A minibinder against a bacterial HEAT repeat domain-containing protein, one mutation at a time

The target is a HEAT repeat domain-containing protein from bacteria.

Target sequence: MHFWVVQNKTVPNEILEELTNSDEWRVRHMIASKNKITETIQKKLAIDREVLVRSSIARNKKVKLSVLLLLINDEDEEIRNMAKERIFKGEYNE
Starting binder sequence: SMIARLNPDDRRNAEALRSLMVDFLSSGRIDPAQARAFVERLGAELGLSHVADEVLREVAEERRAQ

Here is the predicted structure of the unmutated complex.
């Protein structure tokens, strides 16, 4: 997978969705860090098998409330605590 | 129950709101009225006010039975 594709500012959403299926966690992690990803992509990556991908979603500056709600029961304690704190402080988008 | 009949996404949100409410009441960091108001506001933000109301009702009933 060519990491240069993700650097394109106009990457179509269909391509981003396809990249969330990559076997390479670093690709999925990079997608999770992007501000301009849909709620659907955020939700998919919030239940990703790789803790680092889910953590990136928990830290995403444009994260939706519904996505943080998926993370409050995450198996990882740091992710649970971060999600609960951001919900409490209102640090999310509708 | 109404919650059991929700689509999967709404049911997950209901379960999350429930978890938050129980956590607020257990921690003692805020009083129960403040906790209820907070959960009501989150429900409204999600377009799930009726779900949030049902969650709050269930939690209150459960705690009275204890």
């Amino acid at each position: 997978m060519h990491f240069w594709v993700v650097q394109n500012k106009t990457v179509p959403n269909e391509i981003l969705e396809e990249l969330t299926n990559s076997d390479e966690w670093r690709v999925r992690h990079m997608i999770a860090s992007k501000n301009k990803i849909t709620e659907t992509i955020q939700k998919k990556l919030a239940i990703d098998r790789e803790v680092l991908v889910r953590s990136s979603i928990a830290r995403n500056k444009k994260v939706k409330l519904s996505v943080l709600l998926l993370l409050i029961n995450d198996e990882d304690e740091e992710i649970r605590n971060m999600a609960k704190e951001r919900i409490f402080k209102g640090e999310y988008n509708e | 129950s109404m919650i059991a009949r929700l689509n999967p996404d709404d049911r997950r949100n209901a379960e999350a709101l429930r978890s938050l409410m129980v956590d607020f009441l257990s921690s003692g960091r805020i009083d129960p009225a403040q906790a209820r108001a907070f959960v009501e506001r989150l429900g409204a933000e999600l377009g799930l006010s009726h779900v949030a109301d049902e969650v709050l009702r269930e939690v209150a009933e459960e705690r009275r039975a204890q």

Every structure here is a computer prediction, and every change in binding is a model's score of such a structure, not a laboratory measurement.

The first design carried Asp9→Glu and Ala16→Ile, both in the binder's first helix. Re: this pair on the starting binder, it was predicted to bind the target more loosely, so the start remained the running best. Asp9 had no steady contact to lose. Ala16 had been nestled against the target's Leu69 and Ile72, and with both mutations in place the model found no placement it trusted. A likely reason is size: isoleucine is much bulkier than alanine, and a close-fitting spot may not have had room for it. The two mutations were not separated, though.

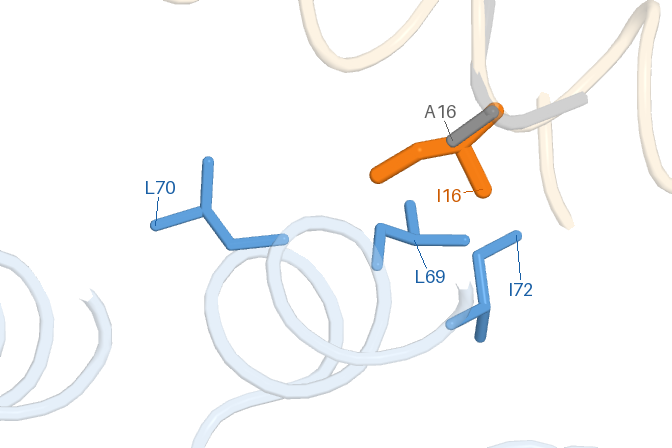
Ala16→Ile, laid onto the earlier design's pose near target residues Leu69, Leu70 and Ile72; the old side chain is gray, the new one orange and the target's residues blue. These views use one predicted model apiece and draw its polar contacts as dashes; the text follows the consensus of the predictions, so the two can differ.

The next design combined Asn13→His in helix 1 with Leu42→Tyr in helix 2. Predicted engagement of the target by this variant waned severely, and the running best was kept. Asn13 had only grazed the target's Leu69, whereas Leu42 had sat against Leu65 and Ile87. The model could no longer position either new side chain with confidence. Tyrosine is larger than leucine and brings a polar hydroxyl, which may suit that greasy contact poorly, but histidine could share the blame.

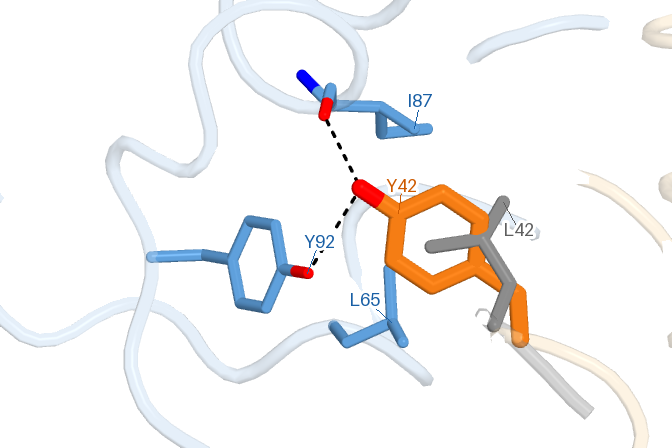
Leu42→Tyr beside target residues Leu65, Ile87 and Tyr92.

Then came Ala16→Lys in helix 1 together with Phe38→Tyr in helix 2. Binding-wise, the variant was predicted to be badly impaired, and the starting binder stayed in front. Ala16 had touched Leu69 and Ile72, and Phe38 had covered Ile87 and Phe88, all of them hydrophobic residues of the target. No reliable pose emerged for the double mutant. Lysine puts a positive charge where the neighbors are oily, which is probably unfavorable; how much the tyrosine added cannot be told.

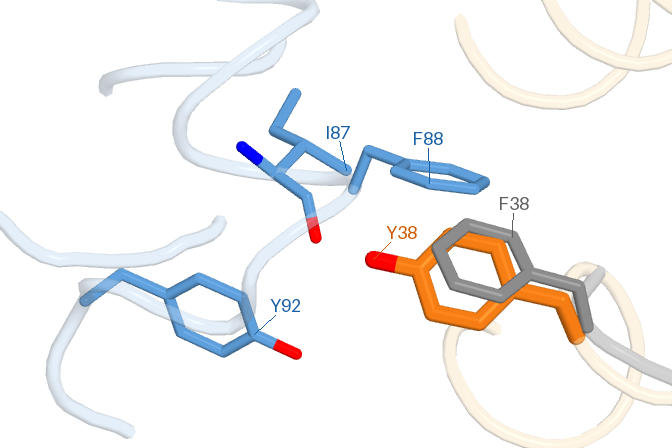
Phe38→Tyr, laid onto the earlier design's pose, with target residues Ile87, Phe88 and Tyr92.

Another design paired Leu20→Lys in helix 1 with the same Phe38→Tyr. Now, when it came to this combination, binding to the target was predicted to get much worse, and the running best did not change. Leu20 had rested on the target's Ile72, and Phe38 on Ile87 and Phe88. The predicted arrangement became uncertain throughout. Trading a hydrophobic side chain for a charged one beside Ile72 plausibly hurt, although again two mutations were made together.

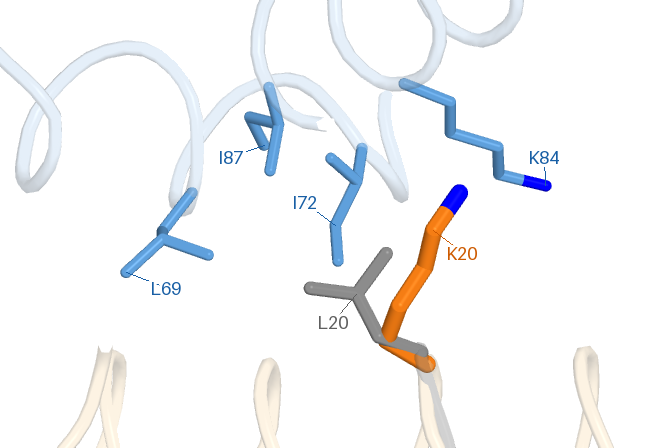
Leu20→Lys, laid onto the earlier design's pose, near target residues Leu69, Ile72, Lys84 and Ile87.

The following design had a single mutation, Arg29→Lys, in the loop between the helices. Re: this mutation on the starting binder, it was predicted to bind the target far more tightly, and it became the new running best. Neither arginine nor lysine made a steady contact at position 29 itself. The differences lay elsewhere: the binder's Leu20 and Phe24 now reached the target's Lys84, and Arg41 gained a hydrogen bond to the backbone of Ile87, while Ala16 lost Leu69 and Ile72 and Ser19 lost its hydrogen bond to Asn73. The binder seems to have resettled on the surface, but these contacts do not explain so large a gain.

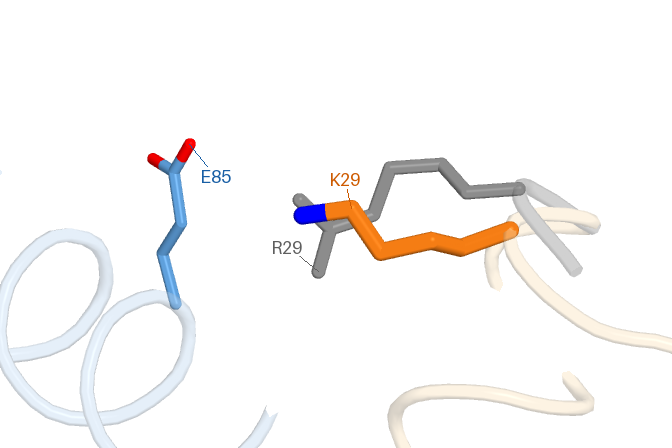
Arg29→Lys near the target's Glu85, with the old binder laid onto the new pose.

On that new background, Asp23→Glu in helix 1 was joined with Glu45→Lys in helix 2. Predicted engagement of the target by this variant fell away sharply, and the Lys29 binder was kept. Asp23 had formed a salt bridge with the target's Lys84, and Glu45 had both hydrogen-bonded to Tyr92 and lain against it. Afterwards the model could not say with assurance where the binder sat. Glutamate keeps the negative charge at position 23, so the charge reversal at 45 is the more obvious suspect, but this design alone could not settle it.

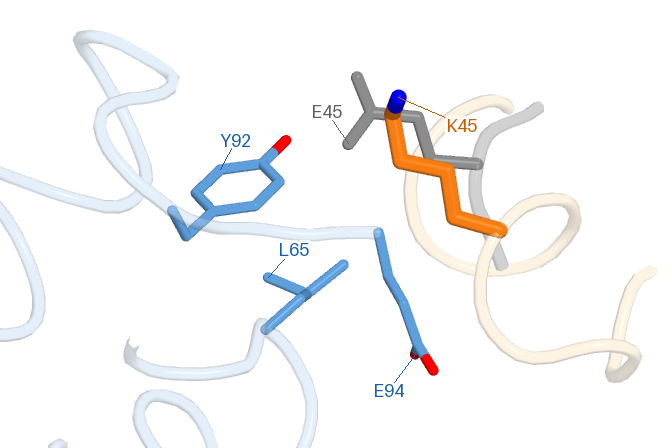
Glu45→Lys beside target residues Leu65, Tyr92 and Glu94.

Next were Leu20→Val in helix 1 and Arg41→Met in helix 2. Binding-wise, this variant was predicted to be strongly impaired, leaving the running best in place. Leu20 had been touching Ile72, Lys84 and Ile87; Arg41 had hydrogen-bonded to the backbone of Ile87 and Phe88 and to Tyr92. No dependable pose replaced these contacts. Methionine's side chain cannot form arginine's set of hydrogen bonds, and valine is shorter than leucine, so either change may have contributed.

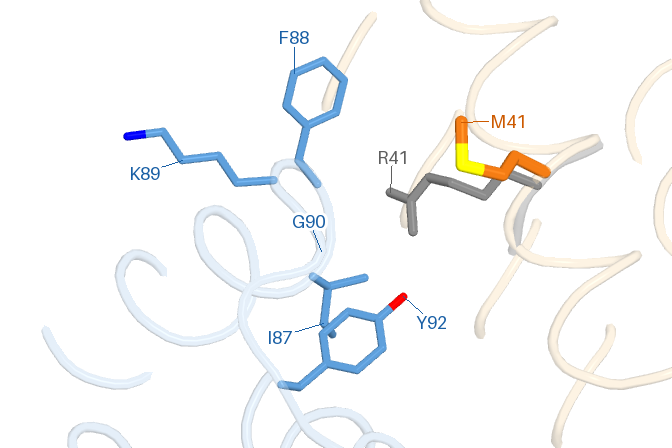
Arg41→Met, laid onto the earlier design's pose, near target residues Ile87, Phe88, Lys89, Gly90 and Tyr92.

A further design held Asn13→Leu in helix 1 and Arg41→Ile in helix 2. Now, when it came to this pair, predicted binding got much worse, and the Lys29 binder still led. Asn13 had offered only a glancing touch on Leu69, while Arg41 had the hydrogen bonds just described. The model lost its confident interface. Isoleucine, like methionine, has no polar group to replace those bonds, which is a reasonable partial explanation.

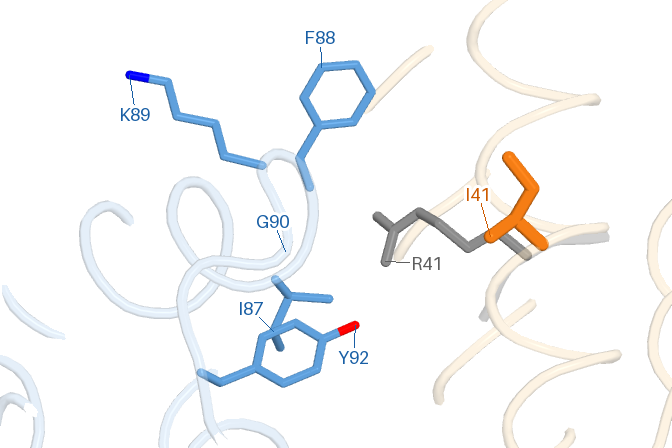
Arg41→Ile, laid onto the earlier design's pose, with target residues Ile87, Phe88, Lys89, Gly90 and Tyr92.

Two neighbors in helix 2 were then changed at once, Glu45→Val and Leu46→Val. Re: this pair on the running best, it was predicted to bind the target far more loosely and was not carried forward. Glu45 had engaged Tyr92, and Leu46 had sat against Leu65 and Leu69. The variant's placement was too uncertain to read. Valine cannot make a side-chain hydrogen bond to Tyr92, and it covers less surface than leucine; the two losses cannot be weighed separately.

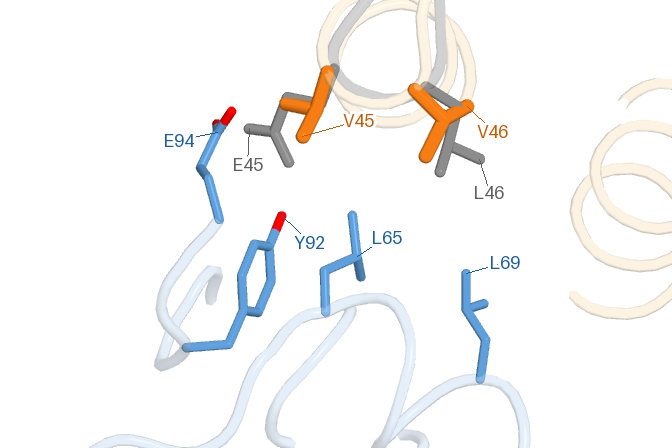
Glu45→Val and Leu46→Val, laid onto the earlier design's pose, near target residues Leu65, Leu69, Tyr92 and Glu94.

Glu45→Lys was next tried by itself. Predicted engagement of the target by this variant waned severely, and the running best stood. With no partner mutation, the charge reversal at position 45 was enough to cost the model its confident pose. Glu45's hydrogen bond to the target's Tyr92 and its contact with that ring were probably worth keeping, and lysine apparently did not substitute for them.

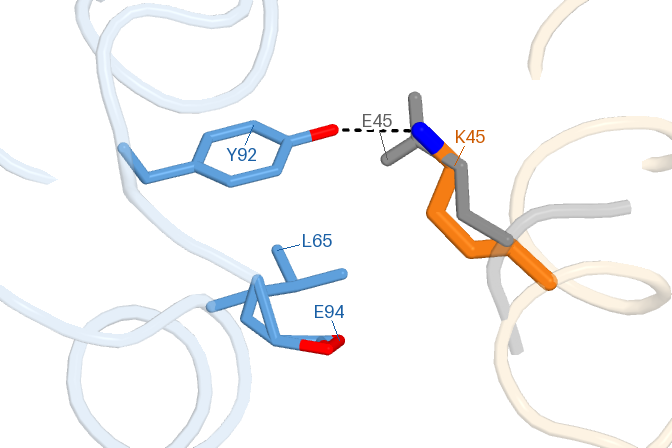
Glu45→Lys alone, beside target residues Leu65, Tyr92 and Glu94.

Phe24→Val in helix 1 was combined with Phe38→Tyr in helix 2. Binding-wise, the variant was predicted to be greatly impaired, and it was set aside. Phe24 had contacted Lys84 and Phe88, and Phe38 had contacted Ile87 and Phe88. The new side chains could not be placed reliably. Valine is smaller and lacks an aromatic ring, so it would likely cover Phe88 less well, but the tyrosine came along with it.

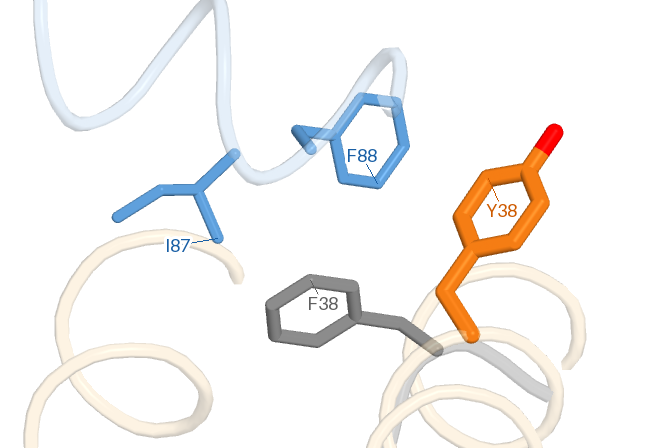
Phe38→Tyr, laid onto the earlier design's pose, with target residues Ile87 and Phe88.

Asn13→Val in helix 1 was also made alone. Now, when it came to this mutation, binding was predicted to get much worse, and the running best remained. Valine grazed Leu69 just as asparagine had. Elsewhere, Arg12 picked up Leu70 and Ala16 regained Leu69 and Ile72, but Leu20 lost Lys84 and Ile87, and Phe24 lost Lys84. Those losses may matter, yet the contacts do not clearly account for the size of the drop.

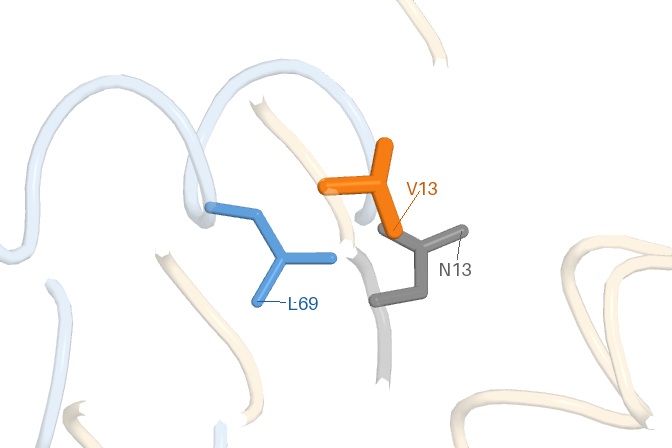
Asn13→Val beside the target's Leu69.

Ala16→Ile returned, this time with Arg41→Val. Re: this pair on the running best, it was predicted to bind the target far more loosely and was dropped. Ala16 now made only light contact with Leu69 and Ile72, while Arg41 still held its hydrogen bonds to the backbone of Ile87 and Phe88 and to Tyr92. The model offered no trustworthy pose. Valine cannot supply those bonds, which probably hurt, with the bulkier residue at 16 a second possible cause.

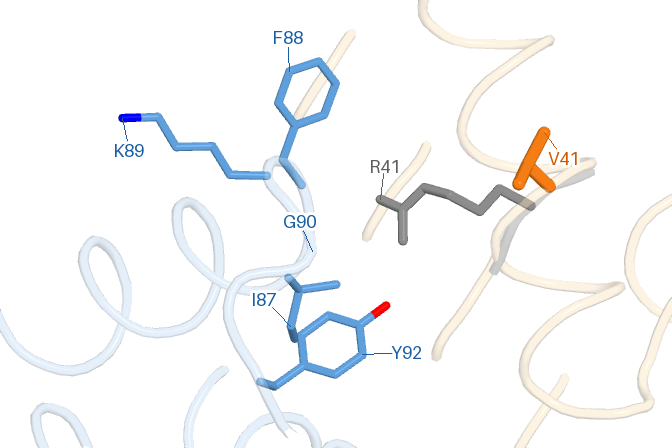
Arg41→Val, laid onto the earlier design's pose, near target residues Ile87, Phe88, Lys89, Gly90 and Tyr92.

Asp23→Glu came back as well, now with Asp31→Thr in the loop. Predicted engagement of the target by this variant intensified greatly, and it became the new running best. Glu23 kept the salt bridge with the target's Lys84 and also lay against it, perhaps because glutamate is one carbon longer than aspartate. Position 31 made no steady contact before or after. Asn13 and Ala16 now touched Leu69, and Lys29 formed a salt bridge with Glu85; in exchange, Phe38 lost Ile87 and Arg41 lost its hydrogen bonds to the backbone of Ile87 and Phe88. The gain belongs to the pair, not to either mutation.

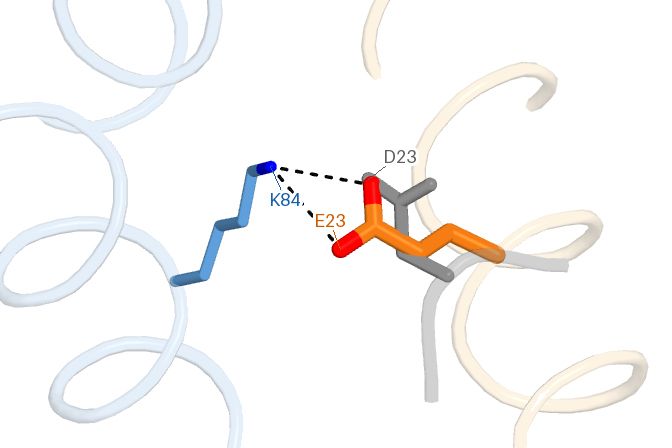
Asp23→Glu with the target's Lys84.

On this newer binder, Ile30→Met in the loop was paired with Phe38→Val in helix 2. Binding-wise, the variant was predicted to be heavily impaired, and the running best held. Both new side chains still touched Phe88, as the old ones had. Arg41 and Leu42 regained Ile87, but Asn13 lost Leu69, Leu20 lost Lys84 and Lys29 lost its salt bridge with Glu85. Valine's smaller, non-aromatic side chain may be a poorer partner for Phe88, though the methionine cannot be excluded.

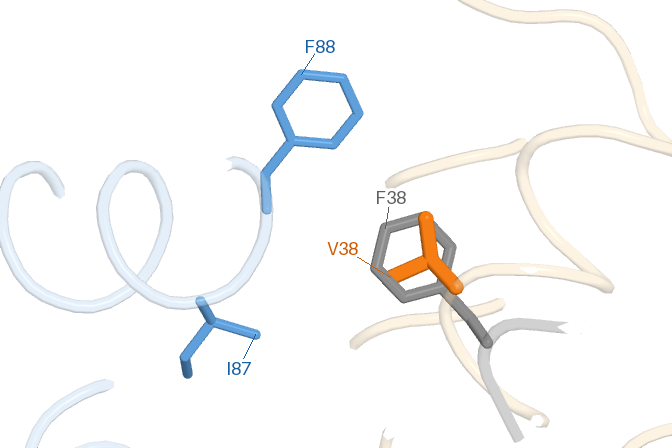
Phe38→Val near target residues Ile87 and Phe88.

Glu23→Ala was then tested on its own. Now, when it came to this mutation, binding was predicted to get much worse, and Glu23 was retained. Alanine has no charge, so the salt bridge with Lys84 vanished and only a faint touch remained. Ser19 gained a hydrogen bond to Asn73 and Leu42 gained Ile87, but Glu45 lost its contacts with the sides of Tyr92 and Glu94, and Leu46 lost Leu69. Losing the charge pair is the simplest likely reason.

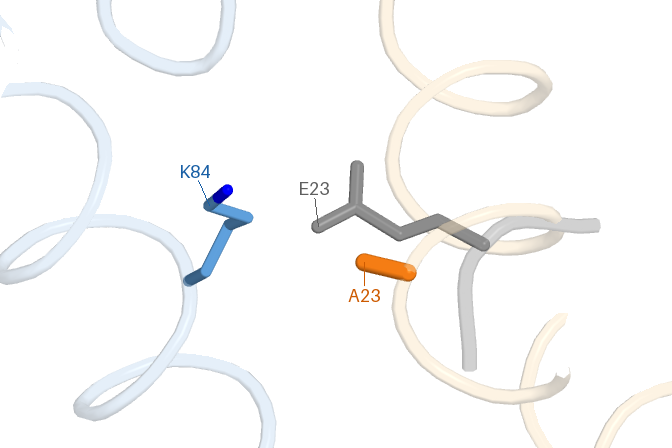
Glu23→Ala beside the target's Lys84.

Arg12→Lys in helix 1 was made with Leu46→Glu in helix 2. Re: this pair on the running best, it was predicted to bind the target far more loosely and was not kept. Arg12 had merely brushed Leu70, whereas Leu46 had been seated against Leu65, Ser66 and Leu69. No firm pose resulted. A negative charge among mostly hydrophobic neighbors is the likelier problem, since the change at 12 preserved the positive charge.

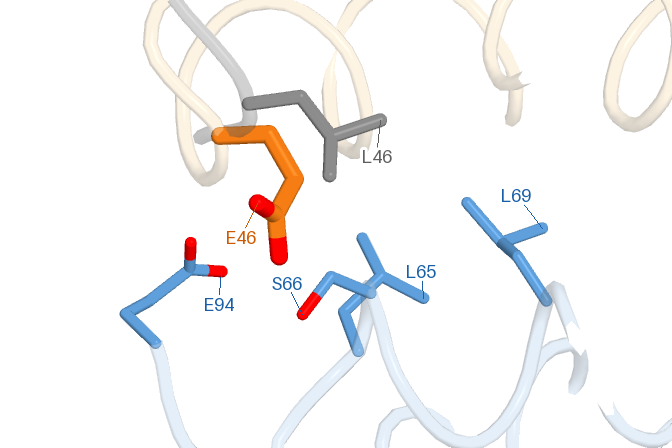
Leu46→Glu with target residues Leu65, Ser66, Leu69 and Glu94.

Lastly, Phe38→Ile and Leu46→Pro were placed together in helix 2. Predicted engagement of the target by this variant dropped steeply, and the running best was unchanged. Phe38 had covered Phe88, and Leu46 had again contacted Leu65, Ser66 and Leu69. The model could not settle the complex. Proline tends to disrupt helices, so it may have disturbed more than its own contact, while isoleucine also removed an aromatic ring.

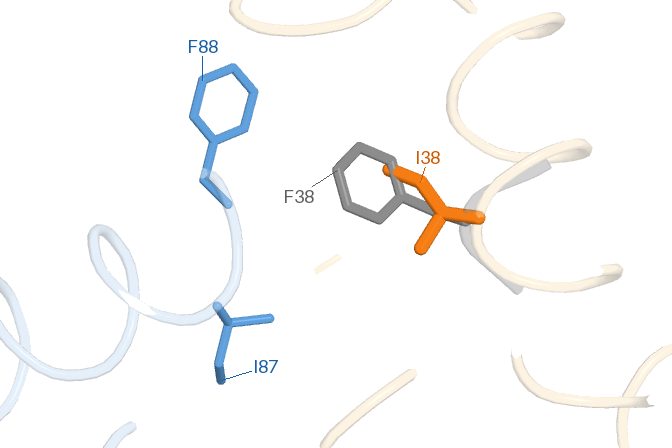
Phe38→Ile, laid onto the earlier design's pose, with target residues Ile87 and Phe88.

The overall best was therefore the starting binder with Arg29→Lys, Asp23→Glu and Asp31→Thr, predicted to bind far more tightly than the start.

Final binder sequence: SMIARLNPDDRRNAEALRSLMVEFLSSGKITPAQARAFVERLGAELGLSHVADEVLREVAEERRAQ

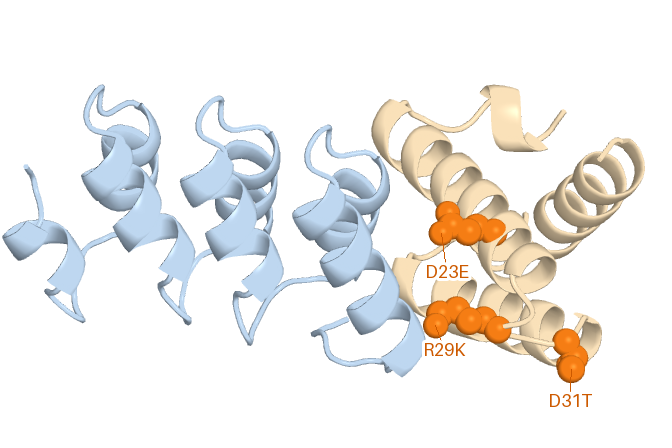
The whole final complex, with the target in pale blue, the binder in pale orange, and the side chains that differ from the start shown as orange spheres.

What this target appears to want is a hydrophobic core with well-chosen charges around it. In the final model, the binder's Leu20, Phe24, Ile30, Phe38, Leu42 and Leu46 cover a surface built largely from the target's Leu65, Leu69, Ile72, Ile87 and Phe88. The predictions favor keeping leucine at 20, 42 and 46 and phenylalanine at 24 and 38. Every departure tried there did much worse, but always alongside another mutation, so each position's own share is unproven. Ala16 sits against Leu69, and neither isoleucine nor lysine helped there, with the same caveat.

The evidence is cleaner for the polar positions tested alone. A negative side chain at 23 suits the target's Lys84, and removing it was costly. Glutamate at 45 suits Tyr92 even though the target's Glu94, a like charge, is close by; lysine there was unfavorable. Asn13 is best left alone, although its small contact does not show why. Lysine at 29 was strongly favored, and in the final model it pairs with Glu85 and touches Phe88. Arg41 hydrogen-bonds to Tyr92, and its hydrophobic replacements all coincided with large predicted losses, again in pairs. The predictions therefore advise against putting charge into the greasy center, shrinking its aromatic residues, or stripping the polar groups from its rim.